Redesigning a minibinder for a bacterial pyrophosphokinase

The target is 2-amino-4-hydroxy-6-hydroxymethyldihydropteridine pyrophosphokinase from Bacteroidaceae.

Target sequence: MIYTISIGSNKHRKDNLALARRRLSELFPDICFSVEEETEPLFLHHSYLFSNQVARFVSDCQAKEIISLLKAIEREAGRTAEEKKQEIVRLDIDLLSCDSVIYKPEDLKRDYIVRGLKQLSPDNCG

Starting binder: NKKSLEKLSLEENIKLLDELIKHYEKKGMSLEAAAVILSQLFYNNKALGRKFFKKQGYPESKIEEFLKQ

Backbone model:
């Protein structure tokens, strides 16, 4: 199955995206990432900038198992109740699709997601 | 998390794909660019991809080009 995910962070953005890329590459050796992109927050009271990537990989794991693995990586970055209240996102990894099955249709409409998906052509995944 | 575990019917999923391609067109994306993005979702089901793109009005030669990835 082909999986598409989004990766975002507004705190220690370089380190947390690097953590995500490292763990995801260990789990999914064929994973391809879009270029890291900075975006403005959509729904936050604080003006924390986000760094985002989109990724694609192949796995025989079921979507429920993939979500559990993604959540484990999020937990490695950590997040306190205080940070959640302050709208701090150390690492957020979302499952967007599995083959033609869409889990996050509103996310697939967002400009930064679409820009990331365009980069994930076969020529860009090495 | 429970939302990410919900399974859509085939009909519901096709409706979402219809909405996505129309959204991309509305944002000024070319028909070719939109098809290239969505064709990746059909890697493991090219027959469904052909049916979907034919319904959208793409020429058969272009559809085969997009699905040859």
């Amino acid at each position: 199955m082909i999986y598409t995910i989004s990766i975002g962070s507004n705190k220690h953005r370089k380190d947390n995206l690097a953590l995500a890329r490292r763990r995801l590459s260990e789990l999914f050796p064929d994973i391809c990432f879009s270029v890291e992109e900075e975006t403005e927050p959509l729904f936050l009271h604080h003006s924390y900038l986000f760094s985002n990537q989109v990724a694609r990989f192949v796995s025989d794991c079921q979507a429920k198992e993939i979500i559990s693995l993604l959540k484990a990586i999020e937990r490695e970055a950590g997040r306190t109740a205080e940070e959640k209240k302050q709208e701090i996102v150390r690492l957020d990894i979302d499952l967007l699709s599995c083959d033609s099955v869409i889990y996050k249709p509103e996310d697939l409409k967002r400009d930064y997601i679409v820009r990331g998906l365009k980069q994930l052509s076969p020529d860009n995944c090495g | 998390n429970k939302k990410s575990l919900e399974k859509l019917s085939l009909e519901e999923n096709i409706k979402l794909l219809d909405e996505l391609i129309k959204h991309y067109e509305k944002k000024g994306m070319s028909l070719e660019a939109a098809a290239v993005i969505l064709s990746q979702l059909f890697y493991n089901n090219k027959a469904l991809g052909r049916k979907f793109f034919k319904k959208q009005g793409y020429p058969e030669s272009k559809i085969e080009e997009f699905l040859k990835q």

All structures and outcomes here are computed predictions, untested by experiment.

1. How would you describe the impact of N1S with Y43K on binding? Prediction: negative. In the starting binder, Asn1 only grazes the target's Lys71, while Tyr43 rests against its Ile2. Lysine may be a poor partner for that hydrophobic side chain, but the mutant cannot be placed reliably, and either substitution could be responsible.

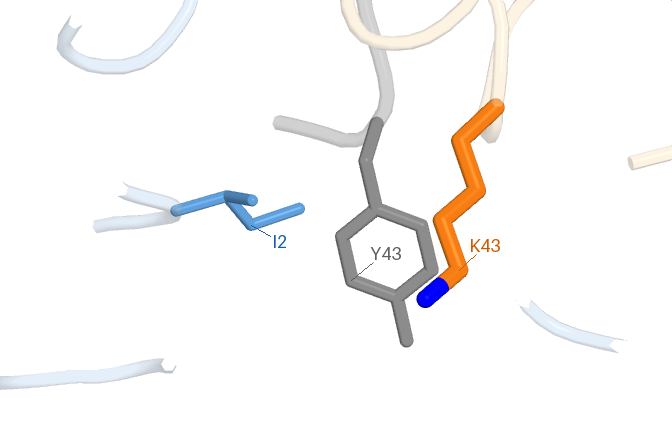
Y43K beside Ile2, with the old side chain in gray, the new in orange and target residues in blue. Only one of the repeated predictions is pictured each time, with dashes for its possible hydrogen bonds; the text counts only contacts that most of the models share.

2. Gain, loss or no change from Y24W? Prediction: essentially no change. Like tyrosine, tryptophan offers a ring and a hydrogen-bond donor, and it likewise bonds to the target's Leu108 backbone and leans on Val114. The starting binder remains the working design.

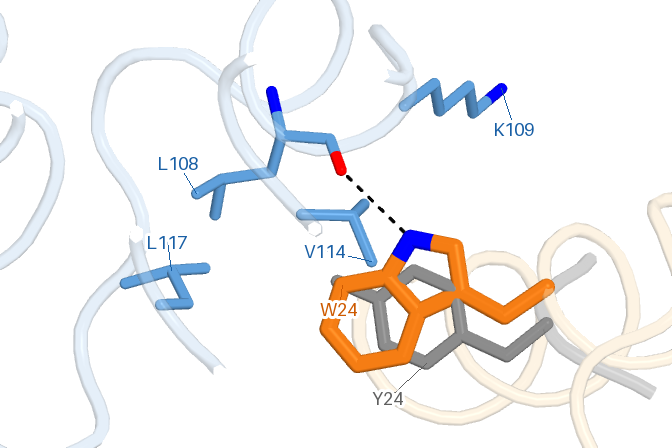
Y24W with target Leu108, Lys109, Val114 and Leu117.

3. Does the mutant carrying I37V and N45D lose affinity? Prediction: no, it gains a great deal. Valine keeps isoleucine's contacts with the target's Leu117 and Lys118, and binder position 45 has no lasting contact before or after. The binder's Met29 now reaches Lys118, perhaps because the smaller valine lets the second helix settle differently. Neither substitution can be credited alone, and both enter the working design.

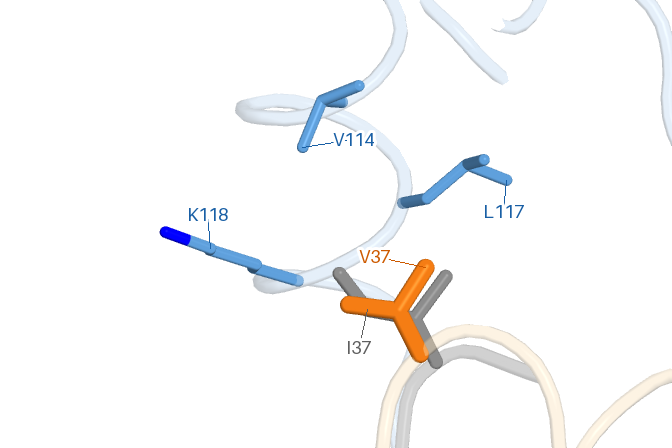
I37V with target Val114, Leu117 and Lys118.

4. Does M29L weaken or strengthen the binder's grip? Prediction: it weakens it. Methionine in this binder loop lies against the target's Lys118, whereas leucine meets Val114 instead. The longer, more flexible side chain may simply fit this edge better, so Met29 stays.

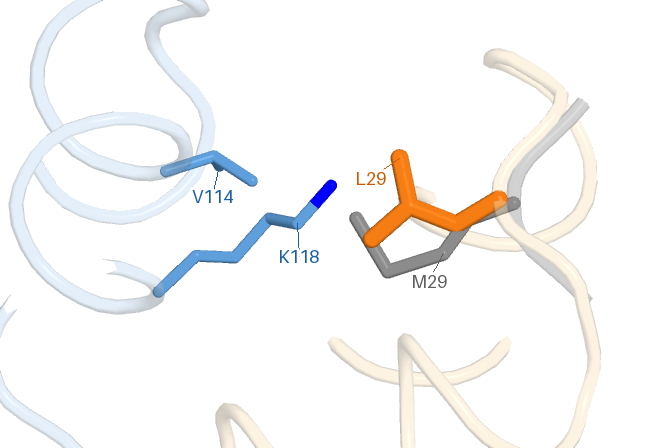
M29L with target Val114 and Lys118.

5. Does K3I leave binding better or worse than in the working design? Prediction: worse. The binder's Lys3 has no persistent partner, while isoleucine touches the target's Ile67 and Lys104. The added contacts do not explain the loss, and lysine is kept.

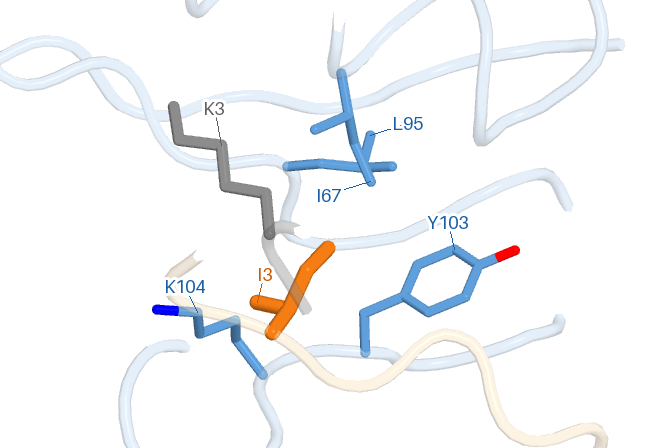
K3I near target Ile67, Leu95, Tyr103 and Lys104, with the old binder laid onto the new pose.

6. What is the impact of Q40D with L41K? Prediction: strongly negative. In the working design, Gln40 hydrogen-bonds to the target's Leu117 backbone and touches Ser121 and Pro122. The binder's Leu41 lies against target Asp99 and Ser100, sharing a backbone-to-backbone hydrogen bond with the latter. Two new charges may be costly to bury here, though the mutant has no dependable pose to confirm this.

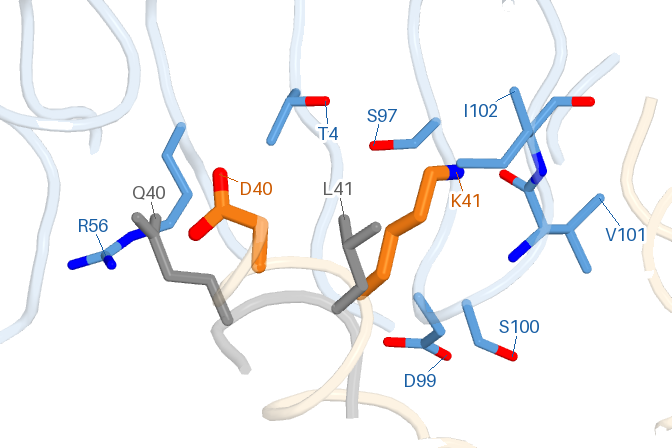
Q40D and L41K laid onto the earlier pose, near target Arg56, Asp99 and Ser100.

7. Gain, loss or no change from Q40P? Prediction: a large gain. Proline gives up glutamine's contacts and settles against the target's Arg56, while the binder's Tyr43 picks up target Pro122. Proline often disrupts helices, but near the end of this one its rigid ring may favor a shape that suits the target. Q40P joins the working design.

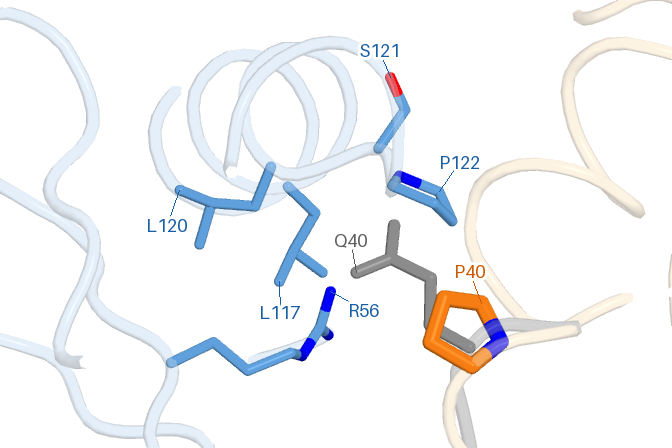
Q40P with target Arg56, Leu117, Leu120, Ser121 and Pro122.

8. Does the L41F mutant lose affinity? Prediction: no, affinity is about preserved. Phenylalanine keeps the backbone bond to the target's Ser100 and trades leucine's contact with Asp99 for Ser97, Ile102 and Leu108. There appears to be room for a nonpolar ring but no net reward, so Leu41 stays.

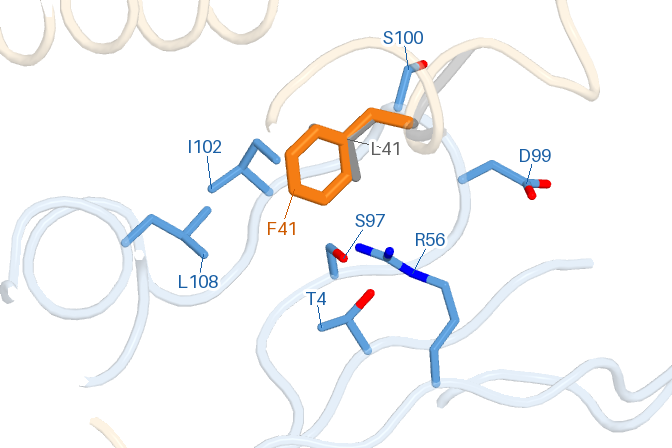
L41F among target residues including Ser97, Asp99, Ser100, Ile102 and Leu108.

9. Does L5Y weaken or strengthen the grip? Prediction: it strengthens it. In the binder's opening loop, leucine touches the target's Ala63, Lys64, Ile67 and Tyr103. Tyrosine keeps the last two, adds Leu95 and Lys104, and hydrogen-bonds to Asp94 and the Leu95 backbone. The binder's Lys3 also gains salt bridges to target Glu74 and Asp92 and a hydrogen bond to the Ile93 backbone. A ring with a polar tip seems to anchor the whole loop, and L5Y is carried forward.

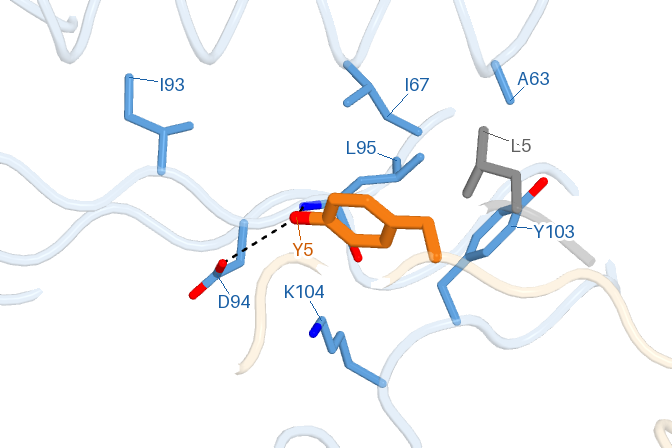
L5Y among target residues including Ile67, Asp94, Leu95, Tyr103 and Lys104.

10. Do H23W and L41R together leave binding better or worse? Prediction: worse. Tryptophan keeps histidine's contact with the target's Lys109 and adds a hydrogen bond to its backbone. Arginine still touches target Asp99 but loses the backbone bond to Ser100, and several contacts elsewhere rearrange. That missing bond may matter, although the two substitutions cannot be separated.

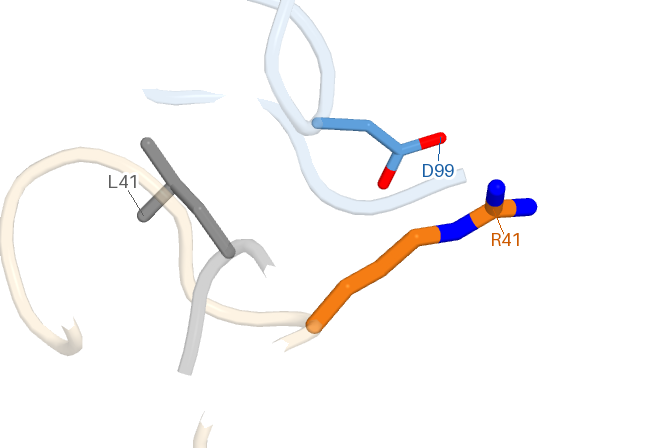
L41R beside target Asp99, with the old binder laid onto the new pose.

11. How would you describe the impact of F42L with N44D? Prediction: strongly negative. In the working design, Phe42 covers the target's Ser100 and Asn44 hydrogen-bonds to its Asp99. Aspartate would bring like charges together, and leucine removes a broad ring. Either could hurt, and the mutant finds no convincing pose.

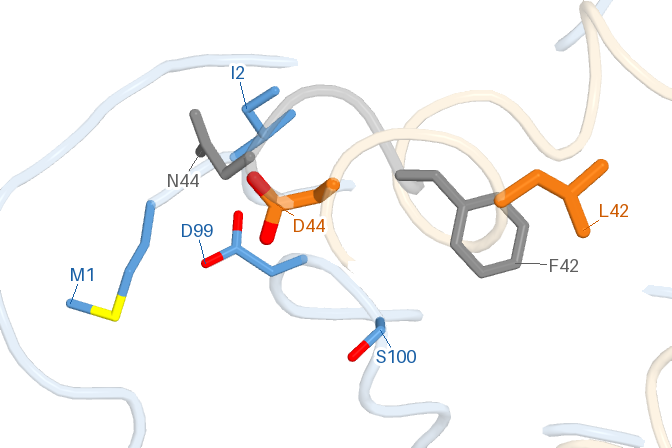
F42L and N44D with target Met1, Ile2, Asp99 and Ser100.

12. Gain, loss or no change from L41V? Prediction: a loss. Valine retains the backbone bond to the target's Ser100 and touches that residue instead of Asp99. Phenylalanine gave up Asp99 without penalty, so the likelier cause is valine's short reach or its poorer fit in a helix.

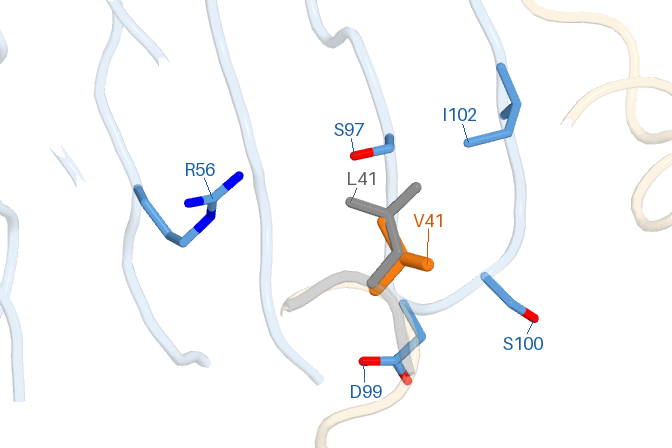
L41V with target Arg56, Ser97, Asp99, Ser100 and Ile102.

13. Does the F42Q mutant lose affinity? Prediction: yes, a great deal. Glutamine touches the target's Asp99 rather than Ser100, and the binder shifts. Its Met29, Pro40 and Leu41 lose their hold on target Val114, Arg56 and Asp99, which new contacts at Ile102 and Pro122 fail to offset. The phenylalanine ring probably helps seat the second helix.

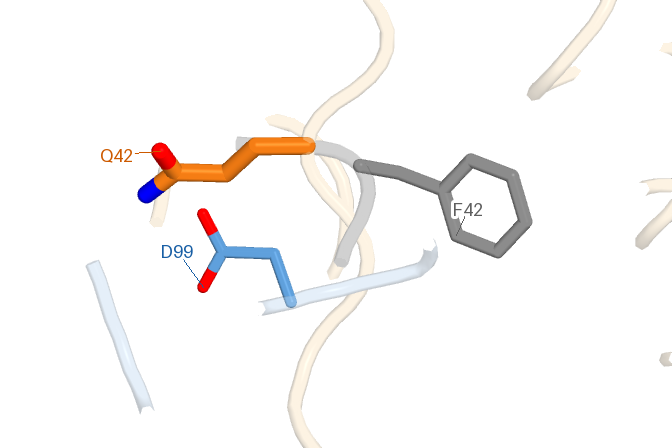
F42Q beside target Asp99, with the old binder laid onto the new pose.

14. Does L20H weaken or strengthen the grip? Prediction: it weakens it sharply. From the binder's first helix, leucine nestles against the target's Leu108 and Lys109. Histidine makes no lasting contact, and the binder adopts a different pose. A polar ring seems ill suited to a spot formed by leucine and the greasy stem of lysine.

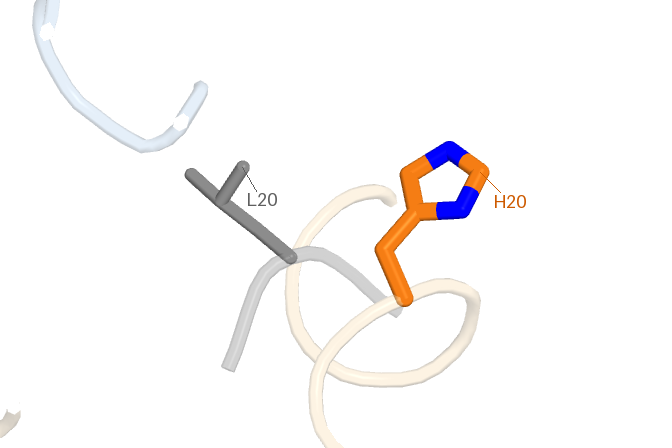
L20H with the old binder laid onto the new pose, and no target residue near enough to draw.

15. Do K2H and K27L leave binding better or worse? Prediction: neither, it looks about equal. Binder position 2 has no stable partner as lysine or histidine. Lys27 only skims the target's Asp111, and leucine just brushes its Lys109 and Val114. Both positions appear peripheral, and the working design is unchanged.

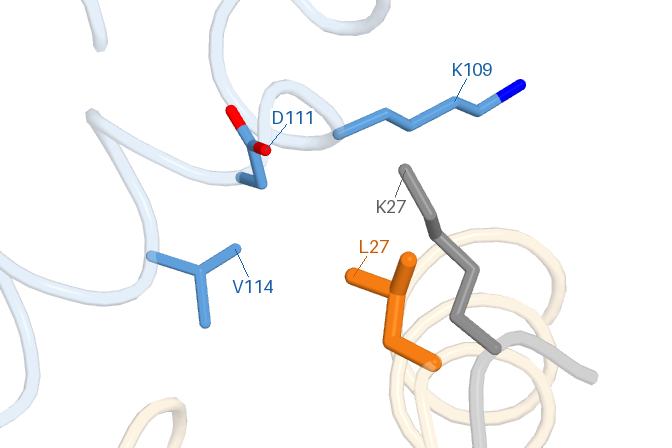
K27L with target Lys109, Asp111 and Val114.

16. What is the impact of L16I? Prediction: negligible, most likely. Both side chains sit against the target's Ile102 and Pro105. This hydrophobic patch seems indifferent to where the chain branches, and Leu16 stays.

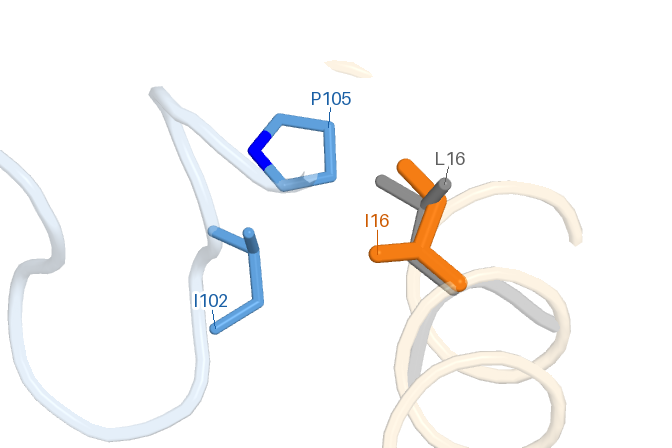
L16I with target Ile102 and Pro105.

17. Gain, loss or no change from K27L alone? Prediction: no real change. Leucine again swaps a faint touch on the target's Asp111 for faint ones on Lys109 and Val114. This suggests the earlier pair was not hiding two opposing effects. Lys27 is retained.

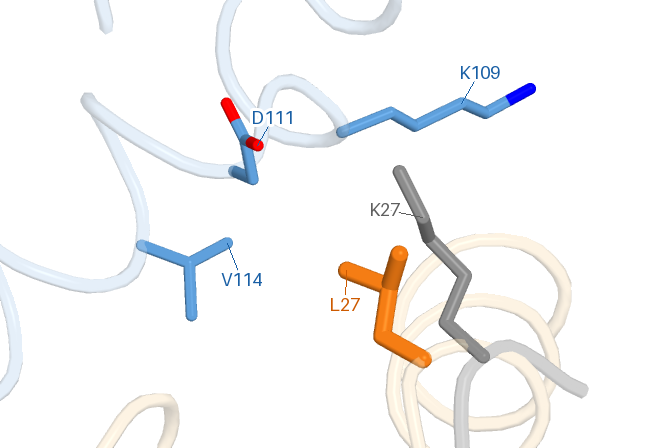
K27L as a single substitution, near target Lys109, Asp111 and Val114.

18. Does the L41Y mutant lose affinity? Prediction: yes, heavily. Tyrosine keeps the backbone bond to the target's Ser100 and moves from Asp99 to Ser97 and Ile102, while the binder's Met29 loses target Val114. Phenylalanine was tolerated, albeit in an earlier working design, so the cost may lie in burying a hydroxyl that finds no partner.

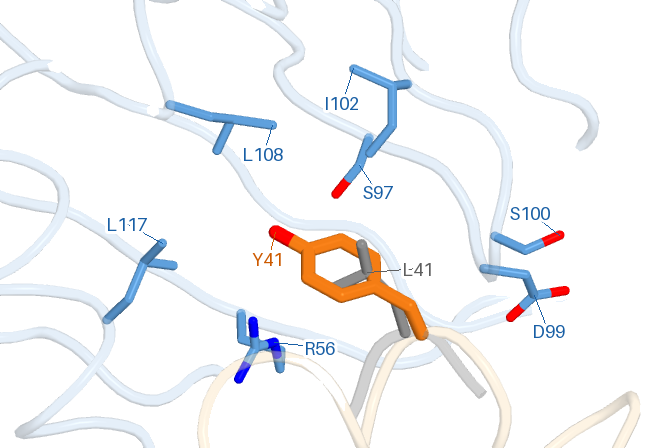
L41Y among target residues including Ser97, Asp99, Ser100, Ile102 and Leu108.

19. Does V37T weaken or strengthen the grip? Prediction: neither, it is essentially unchanged. Threonine keeps valine's contact with the target's Leu117 but drops Lys118. Its similar shape seems sufficient, and Val37 stays.

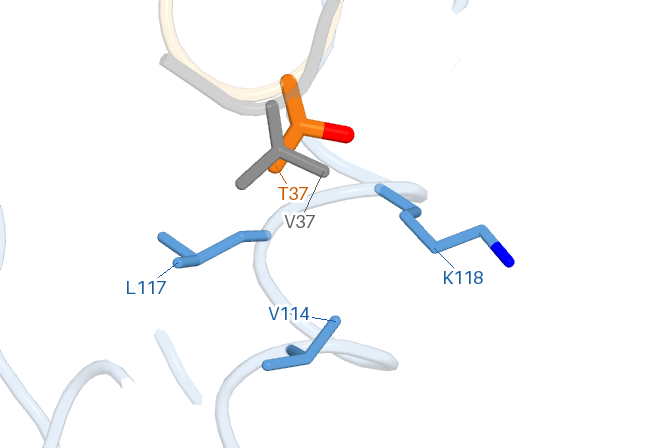
V37T with target Val114, Leu117 and Lys118.

The best design overall is the mutant from trial 9, carrying L5Y, I37V, Q40P and N45D. It is predicted to bind far better than the starting binder, with a confidently modelled interface.

Final binder: NKKSYEKLSLEENIKLLDELIKHYEKKGMSLEAAAVVLSPLFYNDKALGRKFFKKQGYPESKIEEFLKQ

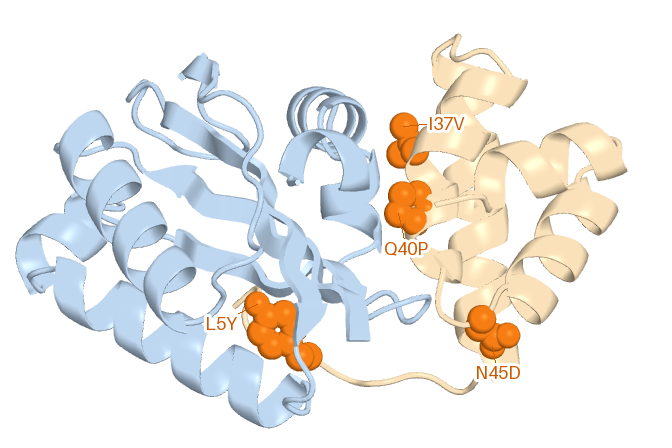
The final complex, with the target pale blue, the binder pale orange and side chains that differ from the start as orange spheres.

What does this target want? The predictions favor a binder that grips its loop from Asp99 to Lys104 and the helical surface that follows. On the binder's first helix, Asn13 bonds to the target's Ser100 and Ile102 backbone, while Leu16, Leu17 and Leu20 cover Ile102, Pro105, Leu108 and Lys109. Isoleucine serves equally at 16, and position 24 takes tyrosine or tryptophan, each able to bond to the target's Leu108 backbone.

Further along the binder, the predictions favor methionine at 29, a small branched residue at 37, proline at 40, leucine or phenylalanine at 41, and phenylalanine at 42. Tyr43 meets the target's Ile2 and Pro122, and Asn44 bonds to its Asp99. In the opening loop, Tyr5 combines packing with hydrogen bonds, and Lys3 pairs with the target's Glu74, Asp92 and Asp94. Binder positions 2 and 27 look forgiving.

The predictions disfavor isoleucine at 3, histidine at 20, leucine at 29, valine or tyrosine at 41, and glutamine at 42. New charges at 40, 41, 43 and 44 also look risky, though each was tried only alongside another substitution.